Target, Diabrotica thioredoxin: MLIEIENKADLQNRLKEAGDSLVILEFIASWCGPCKMIGPKVEQLAKRFQDILFFRIDVDEFEDISLQYEVTSMPTFVFMQNNETLETLIGANSEKLVQAVNTYYSLSD

Starting nanobody, numbered sequentially along the chain: EVQLVESGGGLVQTGDSLRLSCAASGSITRIIIMAWFRQAPGKQRELVARVTSGGSLKYADFAKVRFTISRDTAKQTVYLQMSSLRPEDTAVYYCAVVYRAVLYWGQGTQVTVSS

Folding the sequences together gives this model.
Amino acid sequence: MLIEIENKADLQNRLKEAGDSLVILEFIASWCGPCKMIGPKVEQLAKRFQDILFFRIDVDEFEDISLQYEVTSMPTFVFMQNNETLETLIGANSEKLVQAVNTYYSLSD
Amino acid sequence: EVQLVESGGGLVQTGDSLRLSCAASGSITRIIIMAWFRQAPGKQRELVARVTSGGSLKYADFAKVRFTISRDTAKQTVYLQMSSLRPEDTAVYYCAVVYRAVLYWGQGTQVTVSS
């Protein structure tokens, strides 16, 4: 399930509501070519794994959130569960993204 | 590269307890998740329990009451304490760890519970 985050309060509320769900924060920018290239794969994963919460965050609109998660390049994927960061993936590597999603999904049900 | 060595399996009777151990070794700095899975004959491999580096625990429904997972970070070892064993617990038990977003598997240890 892919959700585009509207503001910092929206993210905080959705993280609270996520409970035990696996959460993947996707940090992007509209000018980011690699973000556009991997976008279809992220949408495919979000449809396939409906129990996983994908939160899409535009770094230009949410600089304070980007600083909190120490995002230095786009795309960045932060895997979280129960307010614990499990993994951070940097870059538009579809194979690593799919592998990480499968890995953490198998351990989160 | 991660290598896993399980121990503690065996043949026991209904109602007995067993403690499984799994030590992780290799060129590793941080293991995010350590877990136990099991696979009974003719069945798919299933999660028994897992523990994160932050101490968060998850148990399968069948394990919640009778099994306890624990972790010794200094030894990079995970344990599964199994109590009140039943014949349906008969399976190969696999240690698993997550390192750099990859699952690594041990070779498994047989647990057989006779009636």
């Amino acid at each position: 399930m892919l959700i585009e985050i509207e503001n910092k309060a929206d993210l905080q509320n959705r993280l609270k509501e996520a409970g035990d769900s696996l959460v993947i924060l996707e940090f992007i920018a509209s000018w980011c070519g690699p973000c556009k290239m991997i976008g279809p794969k992220v949408e495919q994963l979000a449809k396939r794994f409906q129990d996983i919460l994908f939160f899409r965050i535009d770094v230009d609109e949410f600089e304070d959130i980007s600083l909190q998660y120490e995002v230095t390049s786009m795309p960045t994927f932060v895997f979280m569960q129960n307010n614990e960061t499990l993994e951070t993936l940097i870059g538009a590597n579809s194979e690593k993204l799919v592998q990480a999603v499968n890995t953490y999904y198998s351990l989160s049900d | 590269e991660v290598q896993l060595v399980e121990s503690g399996g065996g043949l026991v009777q209904t109602g007995d307890s067993l403690r499984l151990s799994c030590a992780a070794s290799g060129s590793i700095t941080r293991i995010i998740i350590m877990a136990w899975f099991r696979q009974a004959p003719g069945k798919q491999r299933e999660l028994v329990a897992r523990v994160t580096s932050g101490g968060s625990l998850k148990y399968a429904d069948f394990a919640k009451v009778r099994f306890t997972i624990s972790r010794d970070t200094a030894k990079q070892t995970v344990y599964l304490q199994m109590s009140s064993l039943r014949p349906e617990d008969t399976a190969v038990y696999y240690c698993a760890v997550v390192y750099r977003a990859v699952l690594y598997w041990g070779q498994g240890t047989q647990v057989t519970v006779s009636s």

All structures and effects on binding described here are computed predictions, not laboratory measurements.

## Round 1

Ser56, in the binder's CDR2, only grazes target Asn82 and Glu84. What does S56N do?

Result: The variant is superior by the score and becomes the parent, the design that further mutations build on. Asn56 hydrogen-bonds to Glu84, probably because its longer amide side chain reaches the carboxylate more easily.

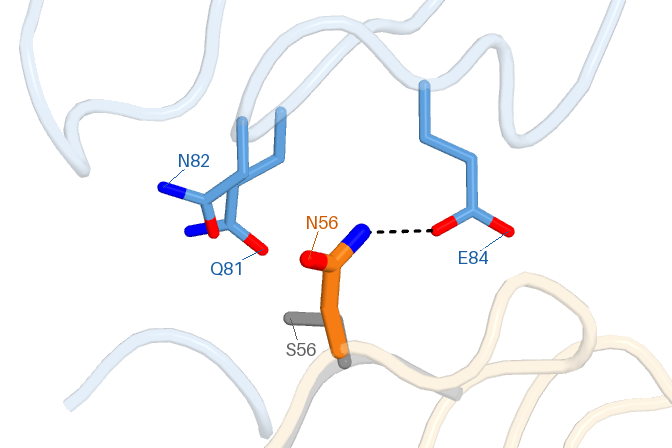
S56N beside target Gln81, Asn82 and Glu84, with the old side chain gray, the new one orange and target residues blue. These views use one predicted model apiece and draw its polar contacts as dashes; the text counts only contacts that most of the models share.

## Round 2

Binder Ile33 and Val98 rest against target Tyr104 and Leu107, with Val98 also meeting Thr103. Binder Thr52 hydrogen-bonds to target Glu84, which Ser53 brushes. How does I33L/T52V/S53G/V98E fare?

Result: By the score, it is far inferior. The binder docks differently: Leu33 keeps Leu107, Glu98 skims target Leu86, and positions 52 and 53 make no lasting contact. Placing a charge against a hydrophobic patch may contribute.

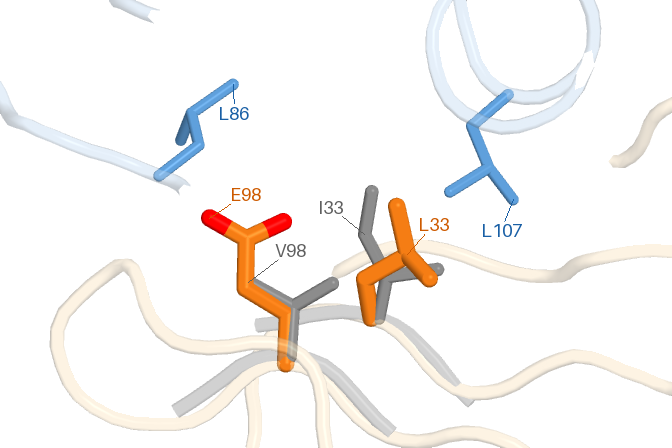
V98E and I33L near target Leu86 and Leu107, with the parent overlaid on the new pose.

## Round 3

Binder Ile33 contacts target Tyr104 and Leu107, Arg50 hydrogen-bonds to target Gln81, Gly54's backbone bonds to target Glu84, and Lys58 lies against target Ser108. What follows from I33Y/R50F/G54K/K58T?

Result: This set is far inferior by the score, with no reliable placement on the target. Added bulk and lost hydrogen bonds are plausible causes.

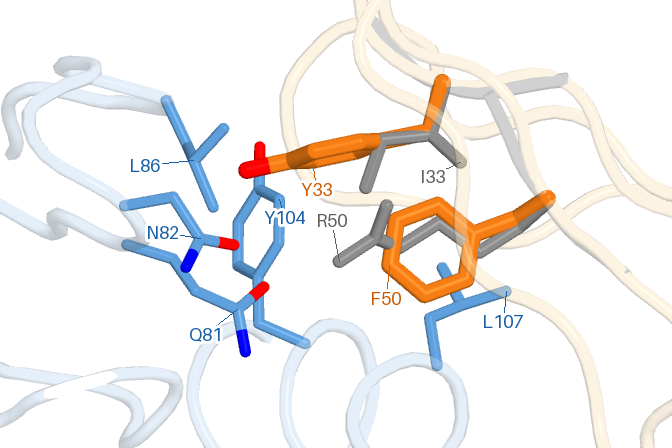
I33Y and R50F on the parent's pose, near target Gln81, Tyr104 and Leu107.

## Round 4

Binder Gly54 bonds to target Glu84 through its backbone. What happens when G54T adds a side chain?

Result: The mutant is inferior by the score. Thr54 touches Glu84 and hydrogen-bonds to it, but the backbone bond is gone. The loop may need glycine's flexibility to present its backbone.

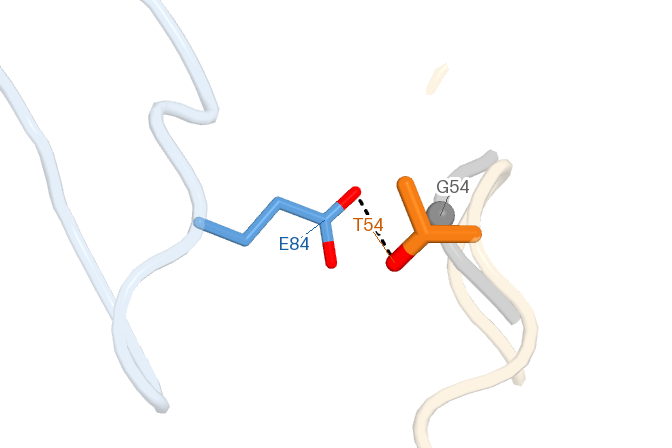
G54T beside target Glu84.

## Round 5

Binder Arg50 and Thr52 bond to target Gln81 and Glu84. In CDR3, Val98 sits against the target helix bearing Tyr104, and Val102 grazes its Gln99 and Thr103. Where does R50T/T52V/V98I/V102I land?

Result: It is far inferior to the parent by the score, and its docking is uncertain. Valine lacks Thr52's hydroxyl, one possible cause among several.

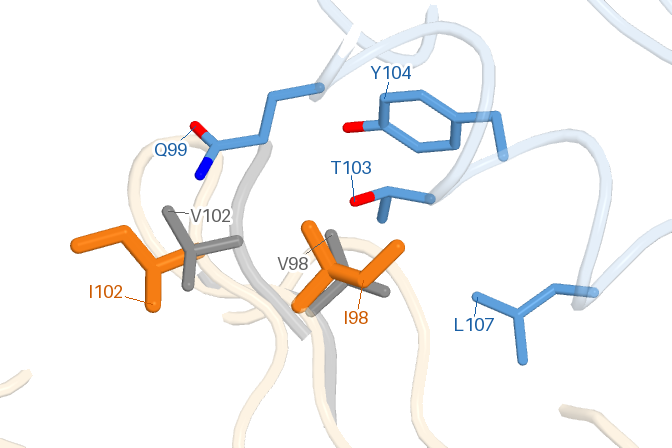
V98I and V102I on the parent's pose, with target Gln99, Thr103, Tyr104 and Leu107.

## Round 6

R50N/G54T replaces binder residues that hydrogen-bond to target Gln81 and Glu84. How does the pair compare?

Result: The score rates it far inferior, and no dependable pose emerges. G54T alone costs less, suggesting that shortening Arg50 adds to the loss in this parent.

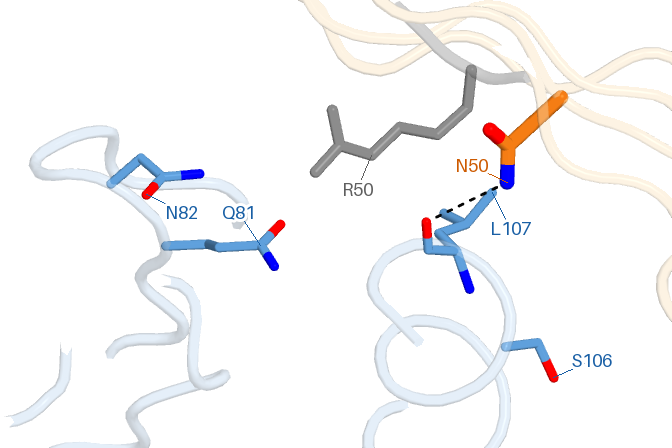
R50N near target Gln81, Asn82, Ser106 and Leu107.

## Round 7

Binder Ala101 touches target Glu87 and Ala100, with backbone bonds to Glu87 and Thr103. Binder Ile33 leans on target Leu107, which binder Ala35 and Leu103 only brush. What does I33L/A35P/A101I/L103I bring?

Result: The variant is far inferior by the score and cannot be placed with confidence. Proline at 35 may disturb a strand of the nanobody fold.

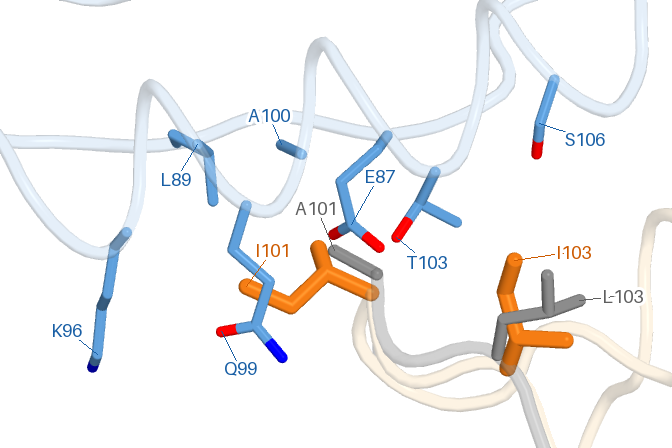
A101I and L103I near target Glu87, Ala100, Thr103 and Ser106.

## Round 8

Binder Ile32, in CDR1, nestles against target Leu86, while Asn56 bonds to target Glu84. How does I32L/N56W perform?

Result: Far inferior by the score, it has no clear docking position. Tryptophan may be too bulky for the polar site that asparagine occupies.

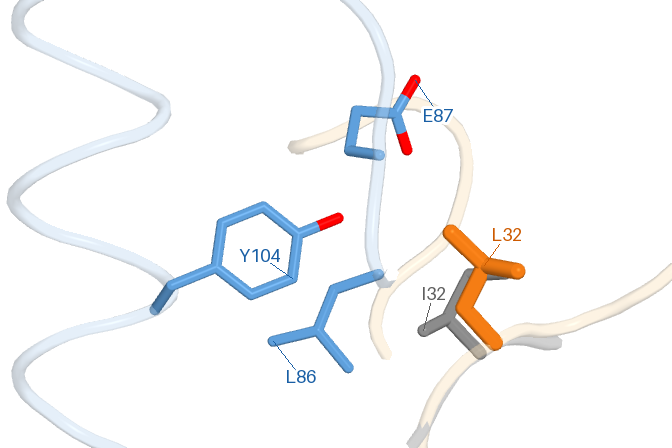
I32L beside target Leu86, Glu87 and Tyr104.

## Round 9

G54I/A101V enlarges two small binder residues, whose backbones bond to target Glu84 (Gly54) and to target Glu87 and Thr103 (Ala101). What is the effect?

Result: The pair is inferior by the score. Val101 adds contacts with target Lys96 and Gln99, and Ile54 lies against Glu84, but the backbone bonds to both glutamates disappear. Losing glycine probably outweighs the extra packing.

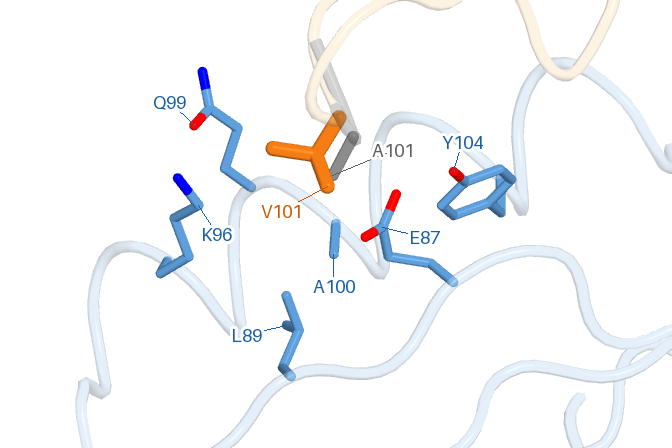
A101V among target Glu87, Lys96, Gln99 and Ala100.

## Round 10

Binder Ala101 contacts target Glu87, Ala100 and Thr103, while Val102 hardly reaches target Gln99 and Thr103. What comes of A101I/V102Y?

Result: It is superior by the score, and both mutations join Asn56 in the parent. Ile101 covers target Lys96, Gln99 and Ala100 and keeps the backbone bond to Thr103. Tyr102 rests on Gln99, and binder Arg100 gains a backbone bond to target Tyr104. The larger side chains seem to fit the helix surface more fully.

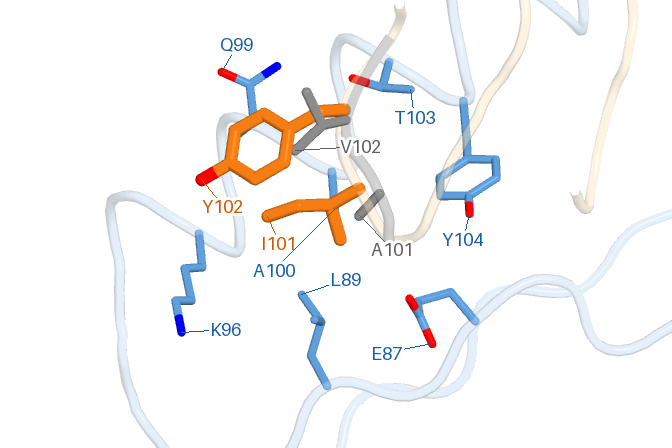
A101I and V102Y against target Lys96, Gln99, Ala100 and Thr103.

## Round 11

Binder Thr29 makes no consistent target contact, and Gly54 has its backbone bond to target Glu84. Does T29S/G54S change things?

Result: By the score it is far inferior, with an unresolved pose. This fits a preference for glycine at 54, although T29S could contribute.

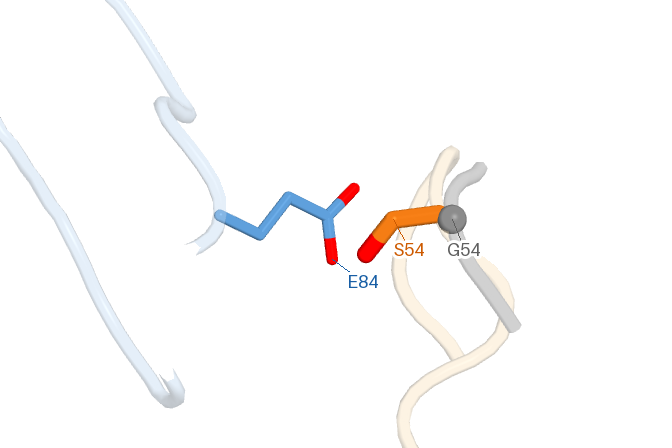
G54S on the parent's pose, beside target Glu84.

## Round 12

I32K puts a charged side chain where binder Ile32 meets target Leu86. How does the design respond?

Result: This single mutation is far inferior by the score and leaves the docking uncertain. In this parent, lysine may replace isoleucine's compact hydrophobic contact poorly.

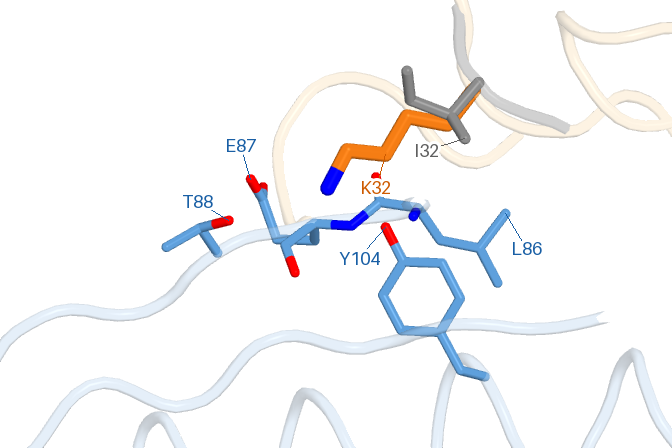
I32K on the parent's pose, near target Leu86, Glu87 and Tyr104.

## Round 13

Binder Ile32 and Tyr102 touch target Leu86 and Gln99, respectively. Arg50 bonds to target Gln81 and the Leu107 backbone, and Thr52 to target Glu84. What does I32M/R50L/T52N/Y102T yield?

Result: A design far inferior by the score, without a trustworthy pose. Leucine's side chain cannot supply Arg50's hydrogen bonds, which may be part of the reason.

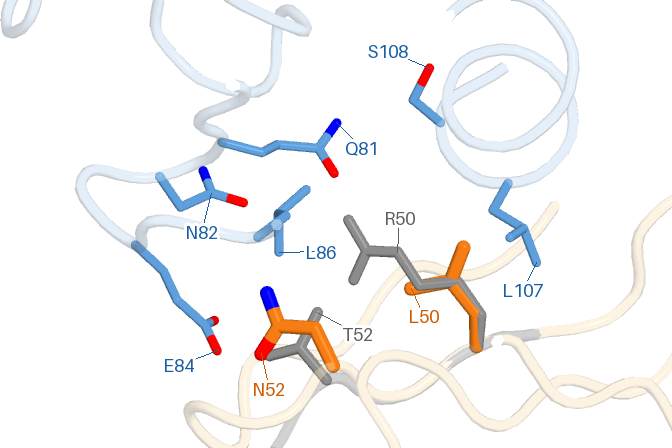
R50L and T52N on the parent's pose, near target Gln81, Glu84 and Leu107.

## Round 14

Binder Gly54 and Asn56 bond to target Glu84. Binder Arg100 forms a salt bridge with target Glu87 and a backbone bond to Tyr104, while binder Leu103 skims the helix. How does G54R/N56S/R100Y/L103E compare?

Result: It proves far inferior by the score, and its placement is unclear. Disrupted bonding around Glu84 is a plausible contributor.

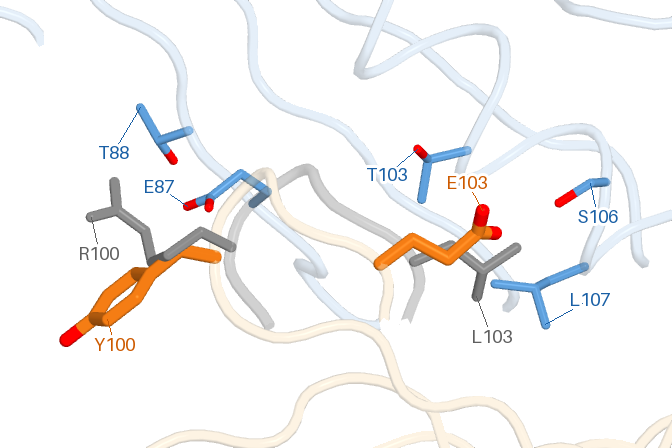
L103E and R100Y on the parent's pose, near target Glu87, Thr103 and Leu107.

## Round 15

Binder Ile32 touches target Leu86, and Arg50 bonds to target Gln81 and Leu107. Val98 contacts target Thr103, Tyr104 and Leu107, while Arg100 pairs with target Glu87. What happens with I32K/R50N/V98P/R100Y?

Result: The combination is superior by the score and becomes the parent. Lys32 keeps the Leu86 contact, Asn50 makes both hydrogen bonds, and Pro98 sits against Tyr104 and Leu107. Tyr100 trades the salt bridge for packing against target Leu89, and binder Ile33 shifts from the helix to Leu86.

Three of these mutations appear in earlier, inferior variants, and contacts alone do not explain the reversal. Proline may hold CDR3 in a shape that accommodates them.

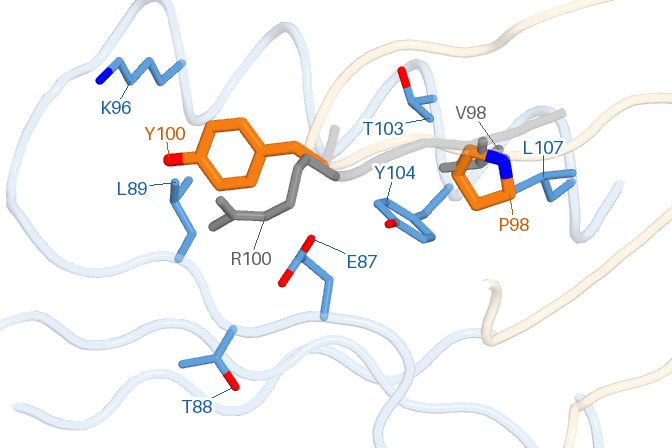
V98P and R100Y near target Glu87, Leu89, Tyr104 and Leu107.

## Round 16

Binder Pro98 lies against target Tyr104 and Leu107. What does restoring valine with P98V do?

Result: The reversion is far inferior by the score and has no convincing pose, so proline stays. Valine serves in earlier parents, which suggests that proline's rigidity matters specifically alongside the other round 15 mutations.

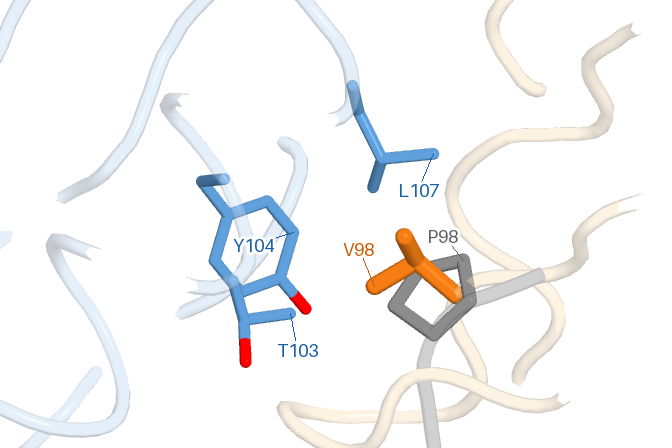
P98V on the parent's pose, beside target Thr103, Tyr104 and Leu107.

## The final design

The best design comes from round 15 and carries I32K/R50N/S56N/V98P/R100Y/A101I/V102Y. It is far superior to the start by the score, with a confidently predicted interface.

Final sequence: EVQLVESGGGLVQTGDSLRLSCAASGSITRIKIMAWFRQAPGKQRELVANVTSGGNLKYADFAKVRFTISRDTAKQTVYLQMSSLRPEDTAVYYCAVPYYIYLYWGQGTQVTVSS

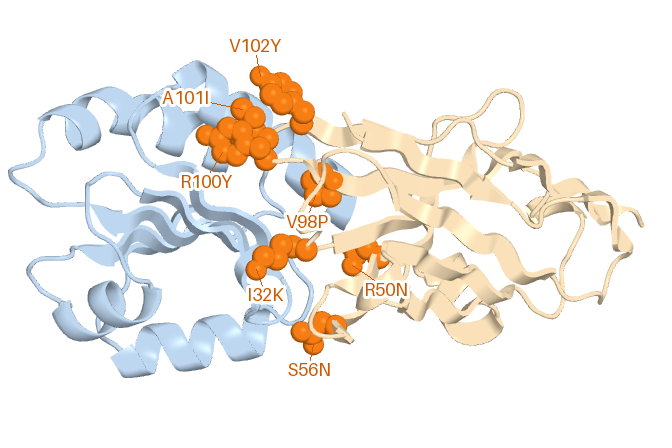
The final complex, with the target pale blue, the binder pale orange and side chains that differ from the start as orange spheres.

## What the predictions favor

The predictions favor small, polar CDR2 residues around target Glu84, which takes hydrogen bonds from binder Thr52, Ser53, Asn56 and the Gly54 backbone. Binder position 50 suits a donor for target Gln81 and the Leu107 backbone: arginine, or asparagine in the final combination.

They also favor nonpolar packing elsewhere. Binder Phe37, Leu47, Pro98 and Leu103 surround target Leu107, and binder Lys32 and Ile33 cover target Leu86. Large CDR3 side chains complete the interface, with Tyr100 on target Leu89, and Ile101 and Tyr102 on the helix around target Gln99.

The changes to avoid are replacing Gly54, stripping hydrogen-bonding groups from CDR2, and adopting Lys32, Asn50 or Tyr100 without Pro98, though much of this evidence comes from combined mutations.